# Reading a nanobody's interface with RsfS, swap by swap

The target is ribosomal silencing factor RsfS from a Clostridiales bacterium.

Target sequence: MTTKQIAKTALNAVLDRKAADIALLRVTKLTTLADYYIICTGSSNTQLRAISDAVDEALSKKYGLEPKSVEGYRSASWILQDYGSVIVHIFKDDARQFYDLERLWADAQKLDVEAFLASTDAEEEDADA

Starting nanobody, numbered sequentially along its chain: QVQLQESGGGLEQAGDSLRLSCAASGLISIFSAMGWFRQAPGKEREFVAYILLLNGKTYYTNSVKGRFTISRDNAKNTVYLQMNSLKPEDTAVYYCARWPPGVLDFREEDADYWGQGTQVTVSS

This is the structural model for those sequences.
């Protein structure tokens, strides 16, 4: 599977669980930590865990892919779910405002979620950097 | 597994400066926070400062504001505490701590890794 396929599958899972304020950032040129950040908000600790579980299940079923790590699952104010090239950040609103990841990566390419999901999985369509 | 090692403690006179270092070994997520607590003899450990590793956001307890500066060097996995205008009441063992992502209050019980401490003594 490609990095884009991982990101698409994770995005569909967060959408299916009704996550709010979904942001898709391409960070490849800004950091070596990942290629994509998916940032979203849940309304309760229970919804954050449900979103995390849905991402885990979707990637496990589709690609047999397990996260390299999951941090913050128990307290569920900010769950960081790391798949290497794709990192999923699931926040409660107060934690999202406090940590303010989007300001740090304000120079990142913010991708349109609908267009990204409709695009082909081939990395070459995105490779005109 | 993460290990934290403090260094730079010592004996100073009031008004002098001292810089503490906390080197982390092992994998520390850049999404973590790190910081310092201190414990004077016969007292409870108290919060001093934290820094968010990713964006450098800092917070200080009131008694050290304007005198202490926390900083980080992510390439070296090291956090620093620059202590200026030292006072005898700053005398304590200083402990480095790490908080995982998602912590908002930076309480002692929320930290998951601790250093062994470094002694700072300030004479008048």
């Amino acid at each position: 599977m490609t990095t884009k396929q991982i990101a698409k599958t994770a995005l569909n899972a967060v959408l299916d669980r009704k996550a709010a304020d979904i942001a898709l950032l391409r960070v490849t040129k800004l950091t070596t930590l990942a290629d994509y950040y998916i940032i979203c908000t849940g309304s309760s600790n229970t919804q954050l865990r449900a979103i995390s579980d849905a991402v885990d299940e979707a990637l496990s079923k589709k690609y047999g892919l397990e996260p390299k790590s999951v941090e913050g699952y128990r307290s569920a104010s900010w769950i960081l779910q790391d798949y290497g090239s794709v990192i999923v950040h699931i926040f409660k609103d107060d934690a999202r405002q406090f940590y303010d990841l989007e300001r740090l990566w304000a120079d990142a390419q913010k991708l349109d979620v609908e267009a990204f999901l409709a695009s082909t999985d081939a990395e070459e369509e995105d490779a005109d950097a | 597994q993460v290990q934290l090692q403090e260094s730079g403690g010592g004996l100073e006179q009031a008004g002098d400066s001292l810089r503490l270092s906390c080197a982390a070994s092992g994998l520390i997520s850049i999404f973590s926070a790190m910081g310092w607590f201190r414990q004077a003899p016969g007292k409870e450990r108290e919060f001093v400062a934290y820094i968010l590793l990713l964006n450098g956001k800092t917070y200080y307890t009131n008694s050290v504001k304007g005198r202490f500066t926390i900083s980080r060097d992510n390439a070296k996995n090291t956090v620093y505490l620059q202590m200026n205008s030292l006072k005898p009441e700053d005398t304590a063992v200083y402990y480095c701590a790490r908080w995982p992502p998602g912590v908002l209050d930076f309480r002692e019980e929320d930290a998951d890794y601790w250093g062994q401490g470094t002694q700072v003594t300030v004479s008048s």

All structures and binding outcomes here are computed predictions, and none has been measured.

## CDR1 and CDR3 against the target's strands and helices

Trial 1 applies F31L+L104A to the parent sequence, meaning the best design so far, here the starting nanobody. Binder F31 in CDR1 rests on target strand residues W78, L80 and H89, while binder L104 in CDR3 meets target helix residues A95 and F98. Does F31L+L104A make this a better predicted binder?

Result: No, a far worse one. The variant has no reliable modelled placement. Both swaps shrink hydrophobic side chains, so lost packing is a likely cause, though the blame cannot be divided.

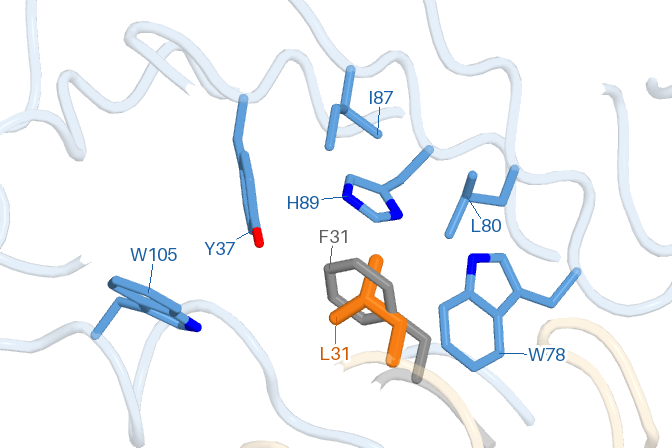
Binder swap F31L, with the old side chain in gray, the new one in orange, and target residues including W78, L80 and H89 in blue. Here and below, any dashes link polar atoms that lie close in one sampled model; some don't hold up in repeat predictions, and the text doesn't count them.

Trial 2 makes only L104I, at the same binder position beside target A95 and F98. Might this variant be expected to bind more poorly?

Result: No; binding should be similar, and the parent sequence stays. Isoleucine keeps target A95 but loses F98, suggesting that a hydrophobic side chain of this size suffices even when branched differently.

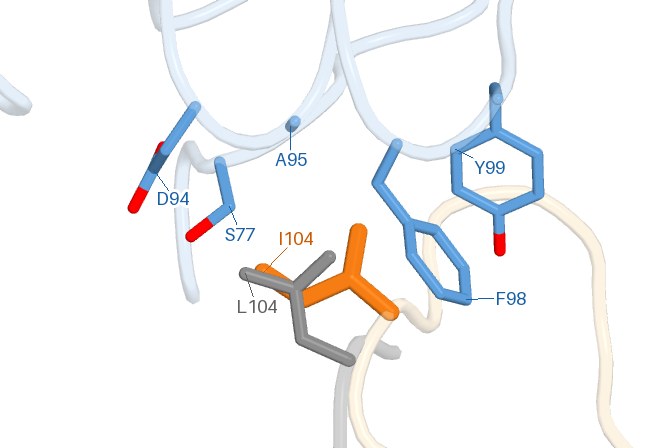
Binder swap L104I with target D94, A95, F98 and Y99.

## Around target F98, Y99 and E71

Trial 3 is L52N+G102L. Binder L52 in CDR2 lies against target Y99, and binder G102 in CDR3 grazes target S77, W78 and Y99. Is this variant expected to keep, gain or lose binding?

Result: It is likely to lose binding. No dependable complex emerges to show why. Asparagine may be too polar for the tyrosine ring, or leucine too bulky for the glycine's place.

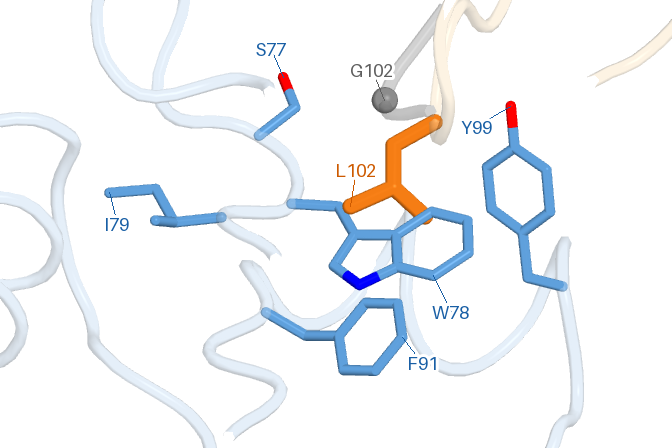
Binder swap G102L, with the variant overlaid on the earlier design's pose, near target S77, W78 and Y99.

Trial 4, K57N, replaces a binder CDR2 lysine that hydrogen-bonds to the backbone of target F98. Compared with the parent sequence, has predicted binding improved?

Result: No, it is on a par, and K57 stays. Asparagine makes no lasting contact with the target, so that hydrogen bond appears to contribute little.

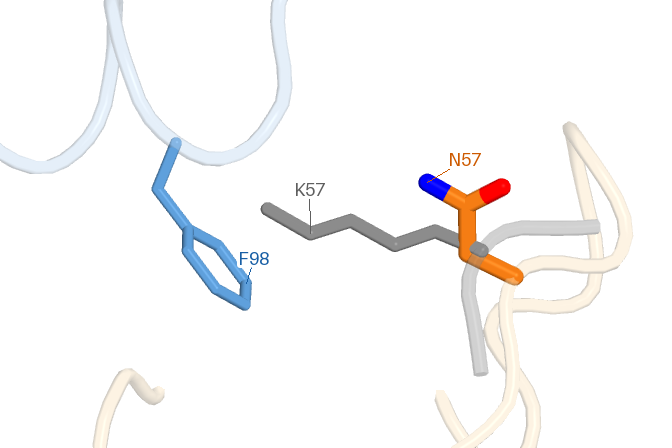
Binder swap K57N beside target F98.

Trial 5, R98K, changes the binder CDR3 arginine that forms a salt bridge with target E71. Which better describes the variant: a stronger predicted binder than the parent sequence, or a weaker one?

Result: Neither; it is modelled to bind equivalently, and R98 stays. Lysine does not hold the bridge, while binder F31 picks up target Y37. The bridge may be dispensable, or the new packing may offset its loss.

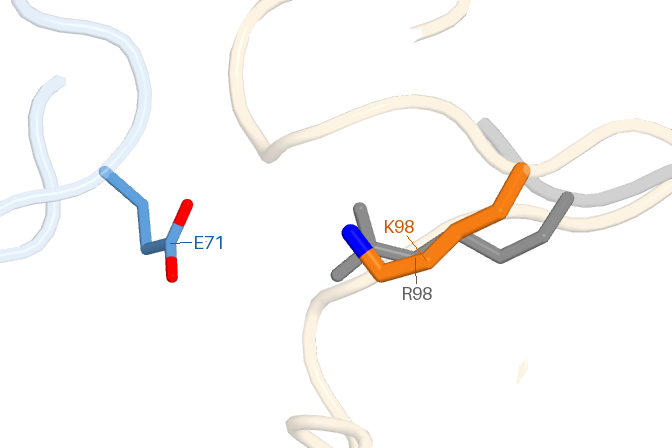
Binder swap R98K beside target E71.

## Aliphatic contacts across the loops

Trial 6 is I30L+V103I. Binder I30 in CDR1 leans on target L33, and binder V103 in CDR3 hydrogen-bonds through its backbone to target Y99. Does this pair make a better predicted binder?

Result: No, it is about the same, and neither swap is kept. Binder L30 only brushes target L33, which binder F31 now reaches, and binder L104 gains target Y99. The bond at binder position 103 survives, as suits an interaction made by the main chain.

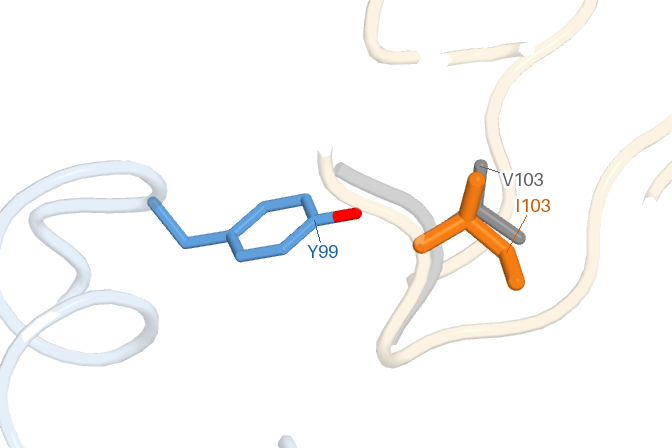
Binder swap V103I beside target Y99.

Trial 7 is L54I+G102I. Binder L54 in CDR2 sits against target L104 and W105, while binder G102 skims target S77, W78 and Y99. Might this variant be expected to bind more poorly?

Result: Yes, poorer binding is expected, and its placement is uncertain. Both pairs that enlarge binder G102 have fared worse, hinting at tight space or a need for glycine's backbone freedom. Neither tests that position alone.

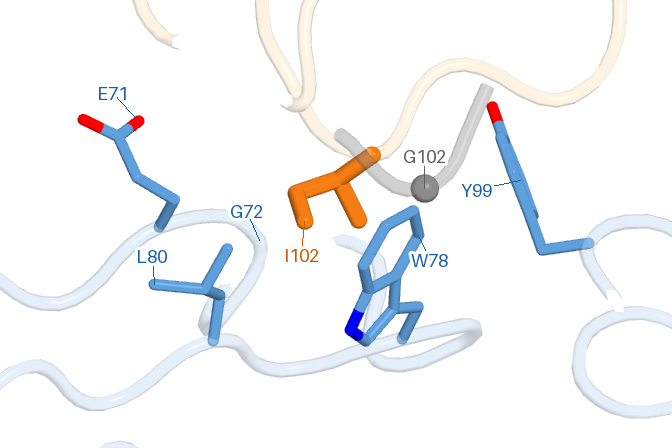
Binder swap G102I with target E71, W78, L80 and Y99.

## The strand surface at target W78 and L80

Trial 8 is K57R+P101S. Binder K57 bonds to the backbone of target F98, and binder P101 in CDR3 rests on target E71 and W78. Should we expect the variant to keep, gain or lose binding?

Result: It is likely to lose binding. There is no trustworthy pose to inspect. Since binder position 57 tolerates asparagine, suspicion falls on serine, which lacks proline's nonpolar ring, although arginine is not cleared.

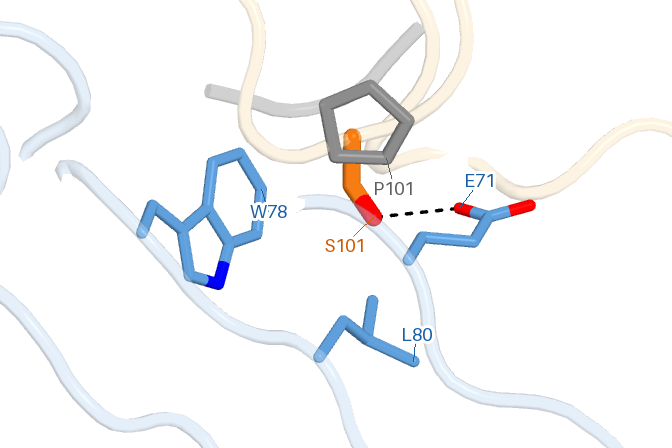
Binder swap P101S with target E71, W78 and L80.

Trial 9, F31V, changes only the binder residue lying across target W78, L80 and H89. Does this version have better predicted binding than the parent sequence?

Result: No, predicted binding declines, and the complex cannot be modelled with confidence. This swap isolates position 31. Valine is hydrophobic too, so the patch probably needs the reach and flat face of the aromatic ring.

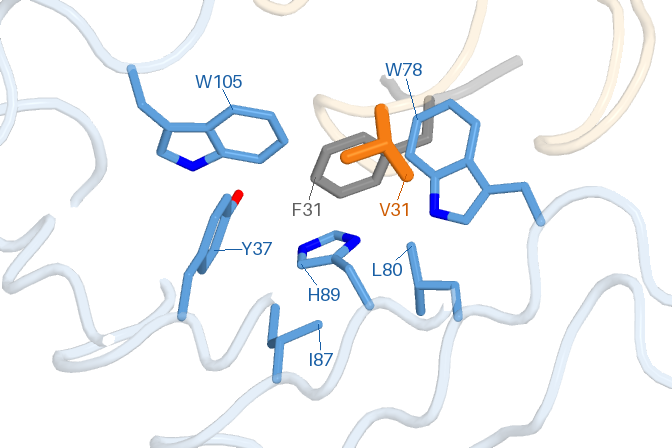
Binder swap F31V with target Y37, W78, L80 and H89.

Trial 10 applies L54I+P101L to a parent sequence that is still the starting nanobody. Binder L54 contacts target L104 and W105, and binder P101 contacts target E71 and W78. Is the variant a stronger predicted binder or a weaker one?

Result: A stronger one, and it becomes the parent sequence. Binder I54 keeps the same partners, while binder L101 holds target E71 and W78 and extends to L80. The salt bridge from binder R98 to target E71 disappears. Fuller coverage of the hydrophobic strand surface plausibly explains the gain, though the swaps are not tested separately.

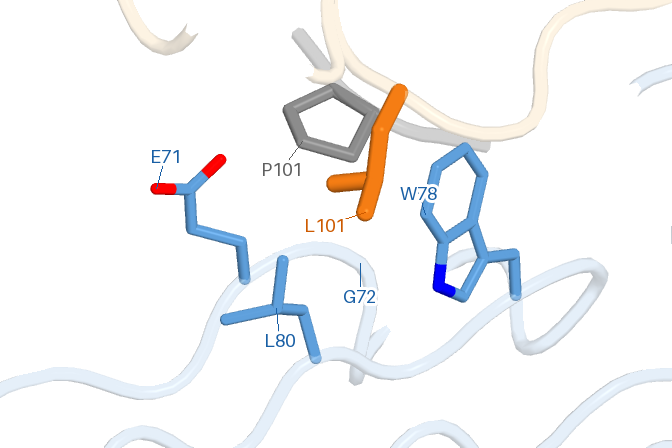
Binder swap P101L with target E71, W78 and L80.

Trial 11, L101K, replaces the binder's new leucine against target E71, W78 and L80. Does it make a better predicted binder?

Result: No, a far worse one, with no convincing bound arrangement. Lysine could in principle pair with target E71, but the cost of putting a charge against target W78 and L80 probably outweighs that attraction.

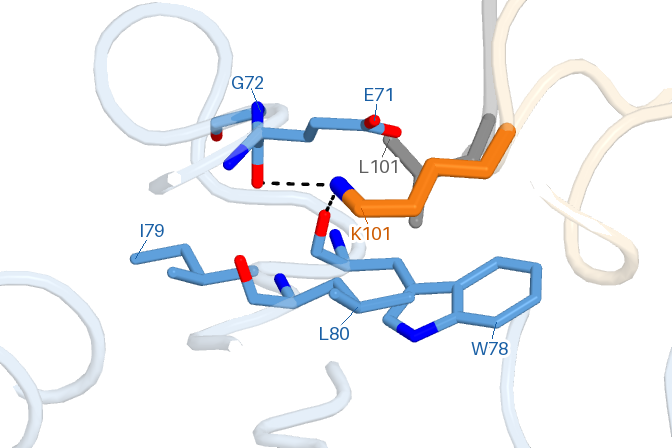
Binder swap L101K with target E71, W78 and L80.

Trial 12 is I54F+L101S. Binder I54 touches target L104 and W105, and binder L101 covers target E71, W78 and L80. Might this variant be expected to bind more poorly?

Result: Yes, much poorer binding is expected. Binder F54 meets target Y99, L101 and L104. Binder S101 still touches target W78 and L80 and hydrogen-bonds to E71, which also regains its salt bridge with binder R98.

However, binder Y50 leaves target F98, binder L104 leaves target D94, and binder G102 loses its backbone bond to target S77. The larger ring may shift the loops, or serine may bury too little surface. Either way, added polar bonds do not guarantee a better design.

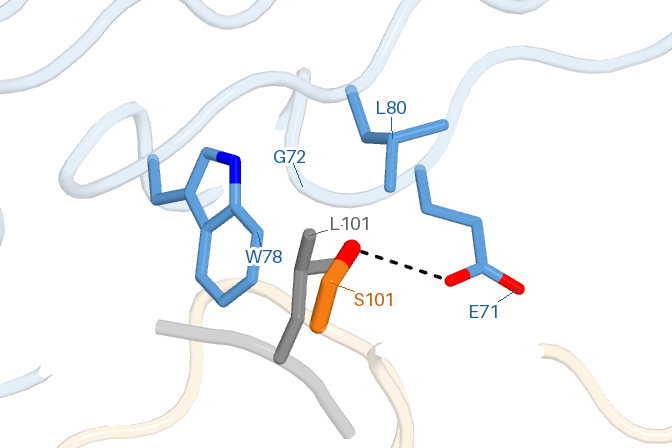
Binder swap L101S with target E71, W78 and L80.

## Loop positions facing target Y99, E71 and F98

Trial 13, A33P, changes a binder CDR1 alanine that has no consistent contact with the target. Is the variant expected to keep, gain or lose binding?

Result: It is likely to gain binding, and A33P joins the parent sequence. Proline settles against target Y99. This lone swap earns the credit, probably by adding nonpolar contact with the aromatic ring and perhaps by stiffening the loop.

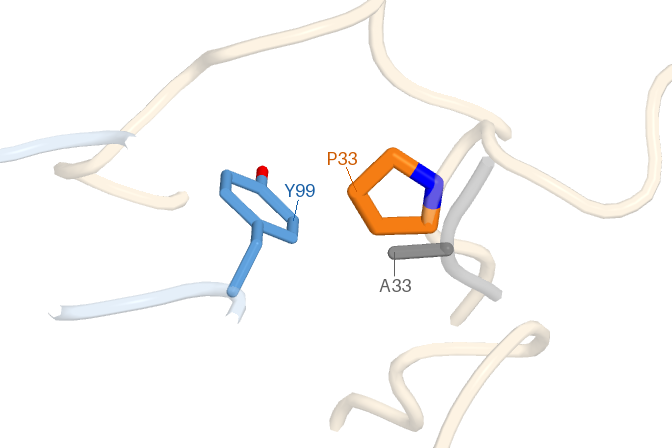
Binder swap A33P beside target Y99.

Trial 14 is S32H+P100E. Binder S32 in CDR1 only just reaches target E71, and binder P100 in CDR3 has no regular target partner. Compared with the parent sequence, has predicted binding improved?

Result: Yes, it has, and both swaps are carried forward. Binder H32 hydrogen-bonds to target E71, binder E100 lightly touches target S75, and binder K57 now lies against target F98. Histidine's longer reach toward the carboxylate is an appealing explanation, but replacing proline may also help by relaxing CDR3.

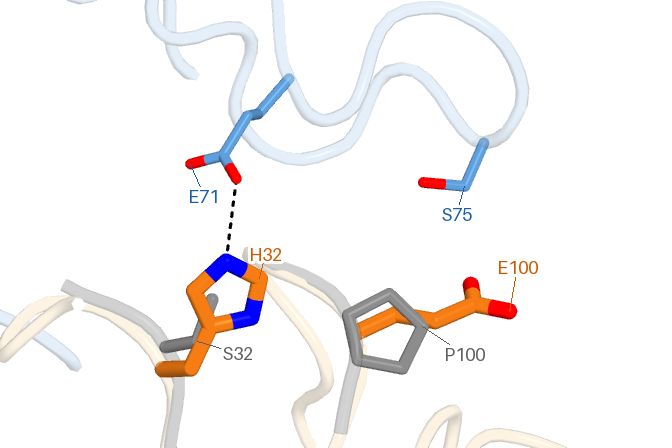
Binder swaps S32H+P100E with target E71 and S75.

Trial 15 is Y50V+L101Y. Binder Y50 in CDR2 presses on target F98, and binder L101 spans target E71, W78 and L80. Which better describes this variant: a stronger predicted binder or a weaker one?

Result: A much weaker one, so the parent sequence stands. Binder V50 loses steady contact, and binder Y101 keeps target E71 and W78 but misses L80. Target F98 also loses binder K57 while gaining binder Y59. Valine may be too short and tyrosine the wrong shape, and either could account for the decline.

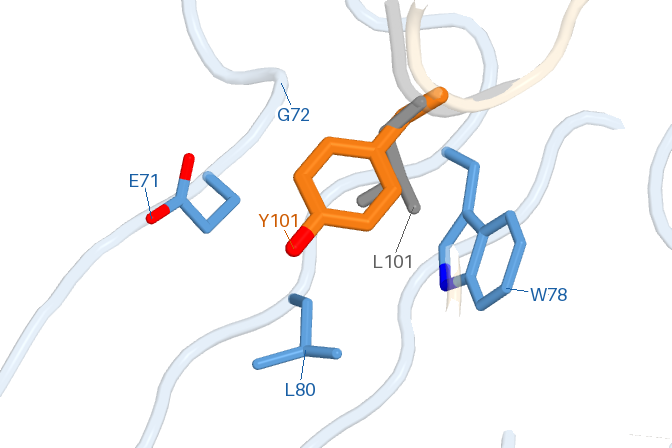
Binder swap L101Y with target E71, W78 and L80.

Trial 16, V103T, puts a polar side chain on the binder residue whose backbone bonds to target Y99. Does it make a better predicted binder?

Result: No, it is about the same, and V103 stays. The bond persists with threonine as it does with isoleucine, suggesting that backbone placement matters more here than side-chain polarity.

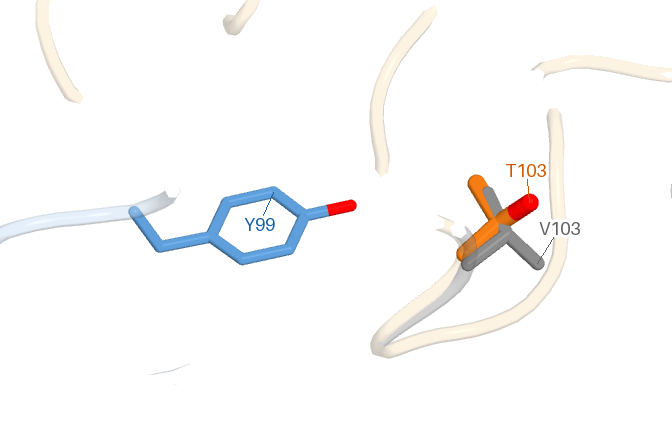
Binder swap V103T beside target Y99.

## The whole interface

The best design comes from trial 14 and carries S32H+A33P+L54I+P100E+P101L. It is predicted to bind far better than the starting nanobody, with a confidently modelled interface.

Final sequence: QVQLQESGGGLEQAGDSLRLSCAASGLISIFHPMGWFRQAPGKEREFVAYILLINGKTYYTNSVKGRFTISRDNAKNTVYLQMNSLKPEDTAVYYCARWELGVLDFREEDADYWGQGTQVTVSS

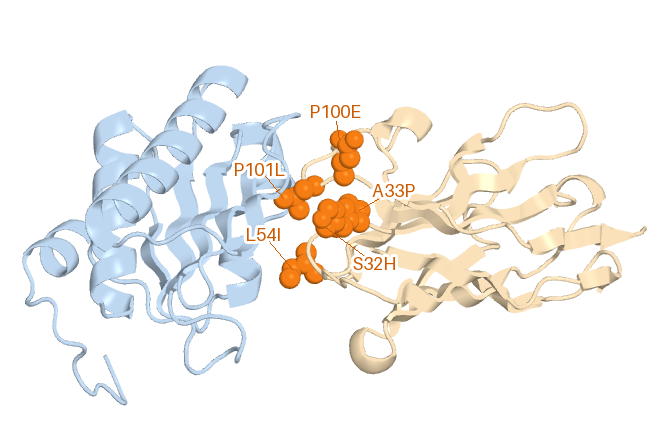
The whole final complex, with the target in pale blue, the binder in pale orange, and side chains that differ from the start as orange spheres.

On the target's strands, the predictions favor well-fitted hydrophobic side chains: phenylalanine at binder position 31 over target W78, L80 and H89, and leucine at binder position 101 over target E71, W78 and L80. Binder H32 supplies a hydrogen bond to target E71, whereas the salt bridge from binder R98 appears optional.

On the helices, they favor surrounding target F98 and Y99 with rings and aliphatic chains from binder P33, Y50, L52, K57, L104 and F106, with binder I54 against target L104. Binder N55 hydrogen-bonds to the backbone of target Y99, and the backbones of binder G102 and V103 bond to target S77 and Y99, respectively. Binder positions 57, 103 and 104 tolerate some substitution.

The clearest things to avoid in the binder, by these predictions, are a small aliphatic residue at 31 and lysine at 101. With less certainty, because the swaps come in pairs, they also disfavor serine or tyrosine at 101, bulk at 102, valine at 50, asparagine at 52, phenylalanine at 54 and alanine at 104.